Side-chain recognition between a minibinder and GD19602

The target was GD19602, a protein from acalyptrate flies, and the sequence used may represent just one of its domains. Its site was a largely helical surface, with nonpolar side chains flanked by charged ones and a short loop at the end of the chain. All structures and binding outcomes described here were computed, and none was checked by experiment.

Target sequence: MSQKTERPVLSGQRIKTRKRDEREKYDPTGFRDAVIAGLEKTEGDLEQISKYLDSAGNKLDYRRYGEVLFDILIAGGLLVPGGSISQDGEKPRTSYCIFDAPESMESMRNHEQVFVKLIRRYKYLEKMFEEEMGKVLLFVKGFTPSERIKLARMTALWLGKF

Starting sequence of the 82-residue binder: MSDELREHVERALEFIRENKEENPEVVKAVVLDYLERKQKEAKRRGKKRIFRRLKKIIRILRDDKEFVILVAEEVFERILEA

The binder met the target mainly through its third and fourth helices. Each mutant was built from, and compared with, the best design so far, called the working design.

The first change was K56I, in the binder's third helix, where the lysine only grazed target E130, E131 and G134. It was predicted to boost binding. The isoleucine packed against target W158, although binder R78 lost contact with target M105. A branched hydrocarbon probably suited the tryptophan ring better than a flexible, charged chain. This mutant became the working design.

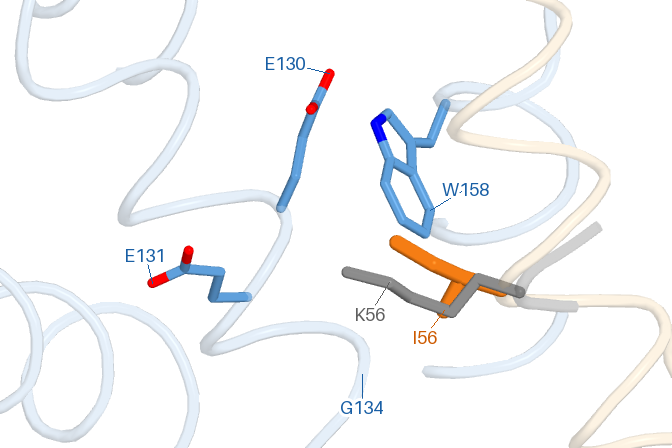
K56I near target E130, E131, G134 and W158, with the old side chain gray, the new one orange and target residues blue. Each close-up shows one of several predicted models, with close polar atoms joined by dashes; the text counts only contacts that most of the models share.

In the fourth helix, R78V replaced an arginine that lay against target L157 and K161, close to the positive charges of R109 and K161. The mutant was a poorer predicted binder. Valine packed on target A156 and L157 and removed the like-charge pairing, but the arginine's longer reach may have been worth more.

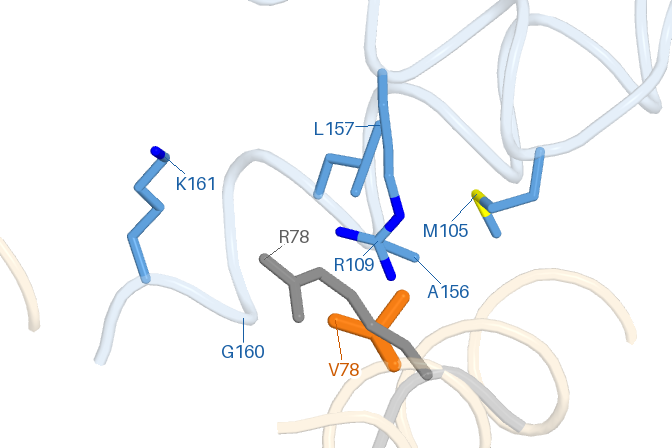
R78V with target M105, R109, A156, L157 and K161.

R49E reversed the charge of a third-helix residue that packed on target E126 and formed a salt bridge with it. The change was computed to be highly unfavorable. It put two carboxylates close together, most likely turning attraction into repulsion.

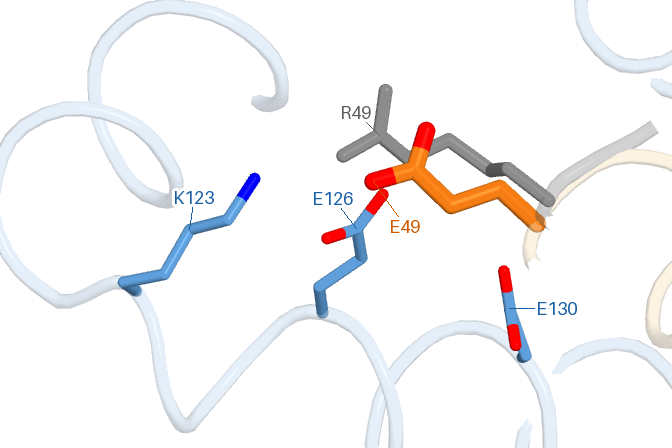
R49E with target K123, E126 and E130.

F67H and V75L were made together in the fourth helix. The phenylalanine had rested among target L137, V140, R148, L151 and A152, and the valine on A156. The pair was predicted to diminish binding sharply, and the binder could no longer be placed reliably. A polar ring in a greasy patch, crowding by leucine, or both could have been responsible.

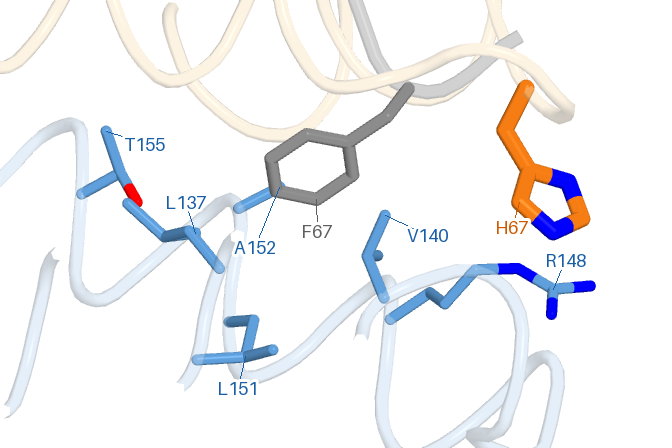
F67H overlaid on the earlier design's pose, with target L137, V140, R148, L151 and A152.

I56S exchanged the isoleucine lying on target W158 for a small polar residue. The result was a much poorer predicted binder. Serine merely brushed target G134, and new salt bridges from binder D64 and E66 to target R148 did not compensate. This again suggested the value of nonpolar contact with the tryptophan.

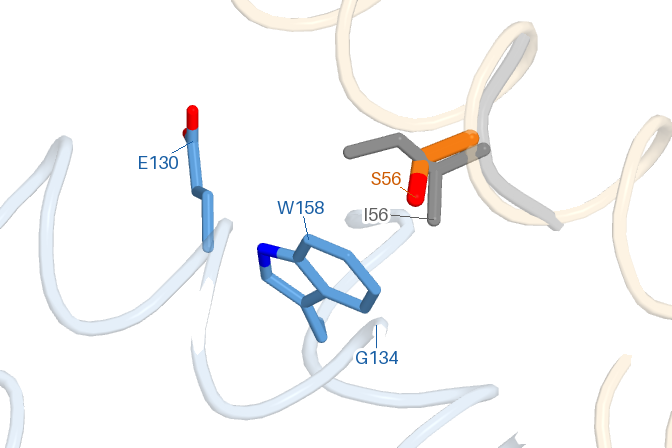
I56S with target E130, G134 and W158.

I79F enlarged a fourth-helix residue that had no consistent contact with the target. Predicted binding was essentially unchanged. The ring only skimmed target K161 and F162, apparently burying too little surface to matter, and the change was not kept.

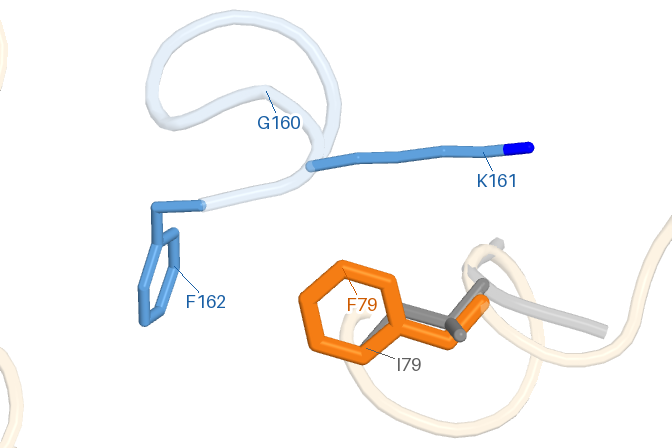
I79F with target G160, K161 and F162.

I57L swapped one isomer for another in the third helix, where isoleucine packed on target T155, W158 and L159. This was computed to be unfavorable. Leucine retained T155 and L159 but lost W158, implying that the position of the branch mattered as well as hydrophobicity.

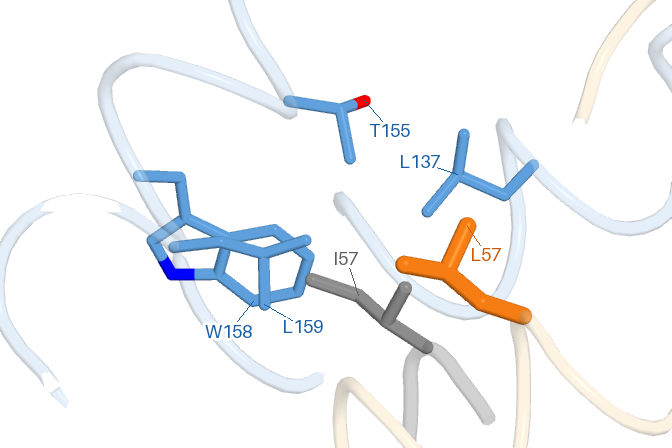
I57L with target L137, T155, W158 and L159.

F67A removed the binder's ring from among target L137, V140, R148, L151 and A152. It was predicted to diminish binding. Alanine made no lasting contact, presumably leaving the patch uncovered. Contacts gained elsewhere, by binder I56, V75 and R78 with target E130, L159 and M105 respectively, did not repay the loss.

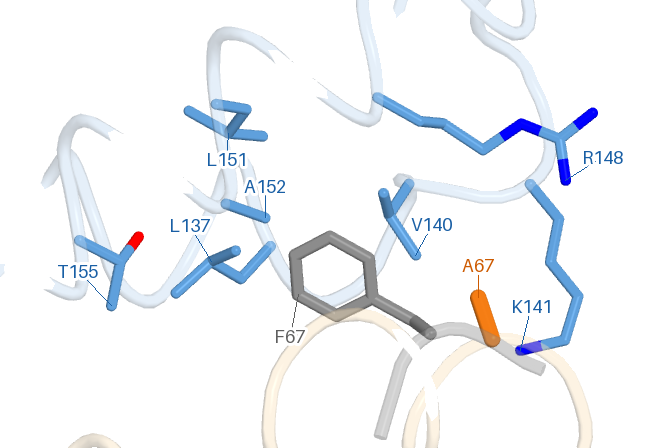
F67A with target L137, V140, R148, L151 and A152.

The next mutant combined I56Y and E74Y. Binder I56 had packed on target W158, while E74, in the fourth helix, touched target A152 and R153 and formed a salt bridge with the latter. It was a poorer predicted binder. Y56 lay on target G134 instead of W158, and Y74 spread over target M105, I149, A152 and R153 without the ion pair. Binder D64 gained a salt bridge to target R148, and binder R53 lost one to target E126. Either tyrosine might have caused the decline.

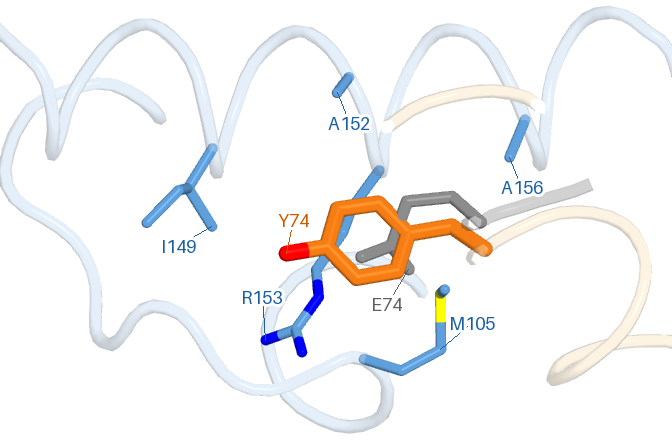
E74Y with target M105, I149, A152, R153 and A156.

V75D introduced an acid where the binder's valine met target A156. The change was computed to be strongly unfavorable, and no dependable arrangement of the complex emerged. Burying a carboxylate against a nonpolar surface was a plausible cause.

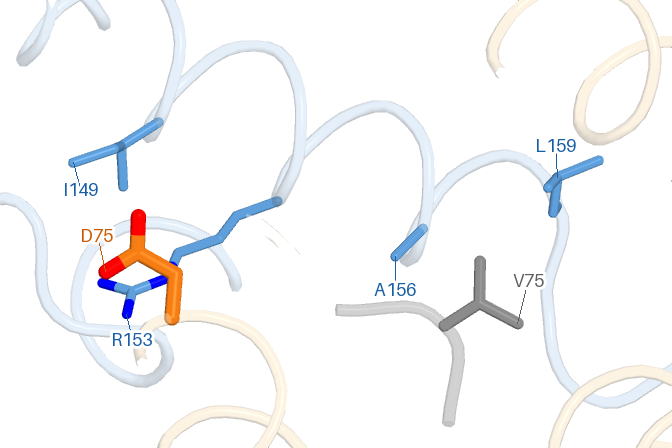
V75D overlaid on the earlier design's pose, with target R153, A156 and L159.

R78G removed the binder side chain that lay along target L157 and K161 and near R109. This was predicted to diminish binding. Glycine made only glancing contact with target R109, so lost packing, and perhaps a less stable helix, seemed to outweigh any relief of repulsion.

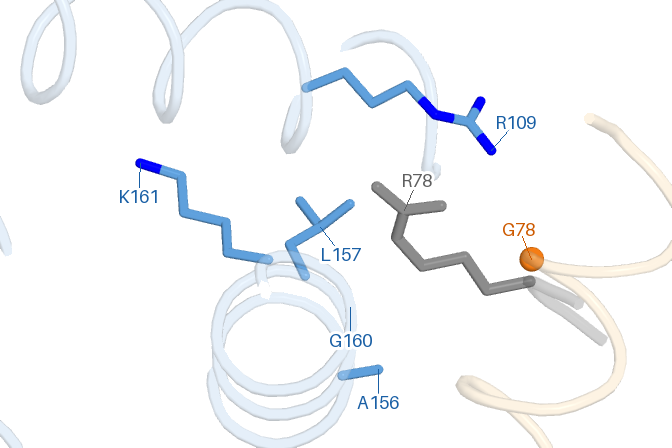
R78G with target R109, A156, L157 and K161.

I50L and I60V came together in the third helix, where I50 touched target F162 and I60 touched target L137 and L138. The mutant was a better predicted binder and became the working design. Both new residues kept the same partners, while binder D64 gained a salt bridge to target K141 and binder R53 lost its bridge to target E126. The fit may have improved subtly, but the contacts did not explain the gain, and neither change could be credited alone.

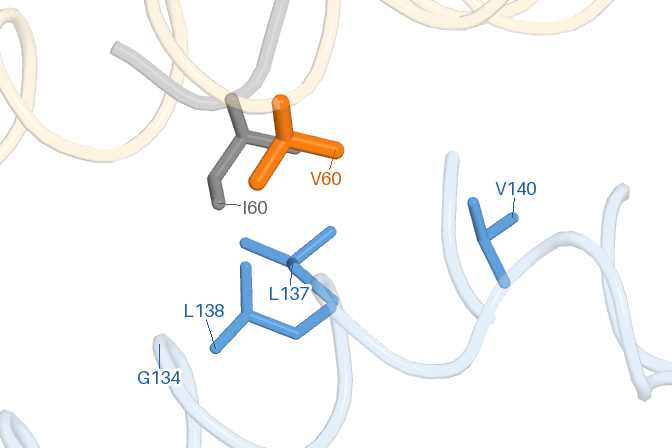
I60V with target G134, L137, L138 and V140.

R78V was then made in this background, where the arginine packed on target M105 and A156, still near R109. It was computed to be unfavorable here too. Valine kept both packing partners, so local contacts offered little explanation. Farther away, binder D64 lost its bridge to target K141, and binder L70 shifted from target R148 to A152.

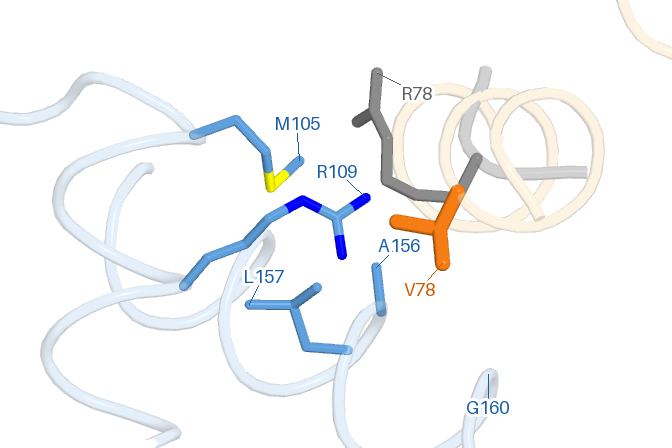
R78V with target M105, R109, A156 and L157.

I57Y put a large aromatic group in place of the isoleucine seated on target T155, W158 and L159. It was predicted to diminish binding greatly, leaving the binder's placement uncertain. Taken with the leucine result, this suggested a closely fitted space with little tolerance for other shapes.

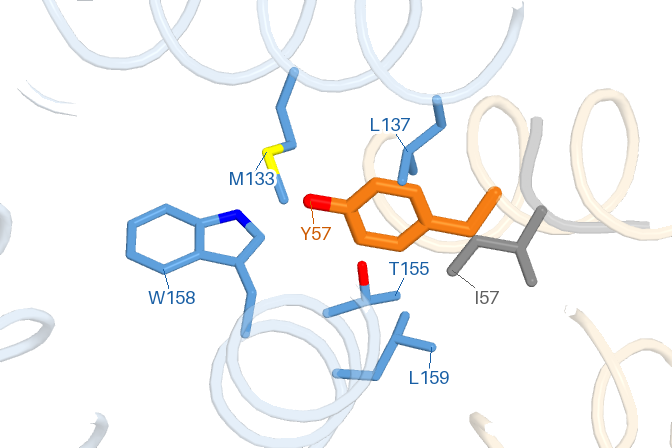
I57Y with target M133, L137, T155, W158 and L159.

R53K kept the positive charge of a third-helix arginine that formed a salt bridge with target E130, packed on W158 and hydrogen-bonded to its backbone. The mutant was a poorer predicted binder. Lysine preserved both W158 interactions and touched target F162, but lost the bridge. Arginine's broad guanidinium group was probably better able to serve two partners at once.

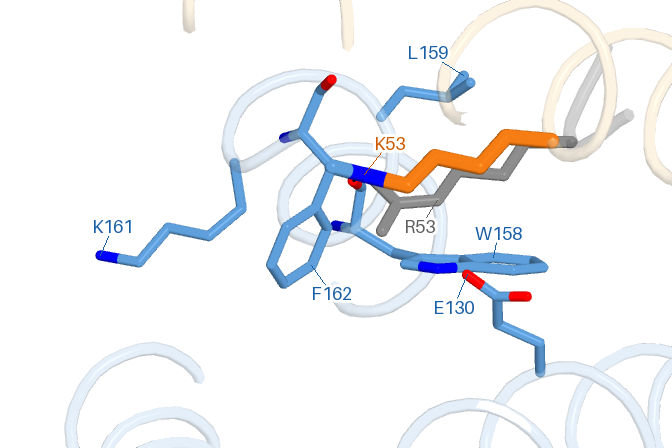
R53K with target E130, W158, L159, K161 and F162.

I79F was revisited with L50 and V60 in place, the isoleucine still lacking regular contact with the target. This time it was predicted to boost binding greatly, and it was kept. The ring now packed on target K161 and F162, and binder L35 also reached F162, although the bridge from binder D64 to target K141 disappeared. The intervening pair of changes may have allowed a nonpolar cluster to close around F162, which would explain why the same substitution had earlier been neutral.

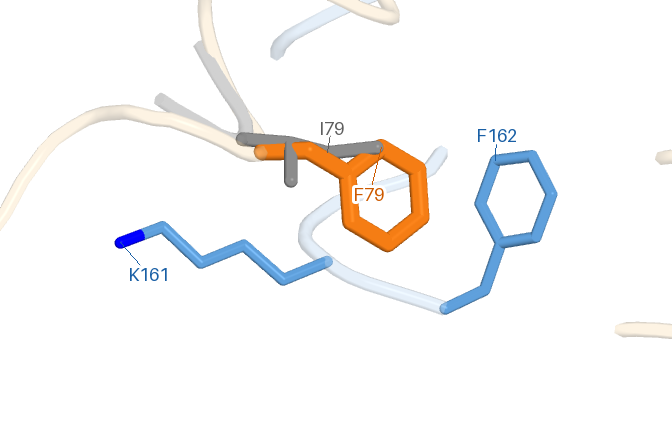
I79F with target K161 and F162.

The best design overall thus carried I50L, K56I, I60V and I79F. It was a far better predicted binder than the starting design, with a confidently modelled interface.

Final sequence: MSDELREHVERALEFIRENKEENPEVVKAVVLDYLERKQKEAKRRGKKRLFRRLKIIIRVLRDDKEFVILVAEEVFERFLEA

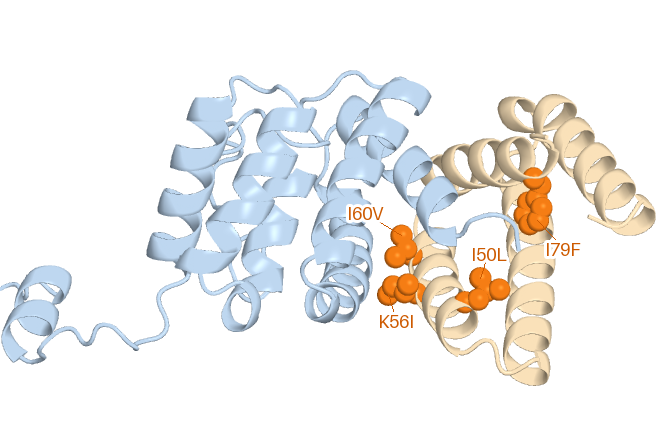
The whole final complex, with the target pale blue, the binder pale orange and side chains differing from the start as orange spheres.

The predictions favored a closely fitted nonpolar core: isoleucines at binder positions 56 and 57 against target W158, phenylalanine at 67 on the patch around target L137 and L151, and valine at 75 on target A156. Phenylalanine at 79 was favored in the company of L50 and V60, joining binder Y34, L35, K38, L50, L54 and V75 around target F162.

Around that core, the predictions favored arginines at binder positions 49 and 53, facing target E126 and E130, and arginine over valine or glycine at 78, despite nearby positive charge. Binder E74 retained its pairing with target R153, though it was never tested alone. The changes to avoid, by these computations, were acids at 49 or 75, small side chains at 56, 67 or 78, leucine or tyrosine at 57, and lysine at 53.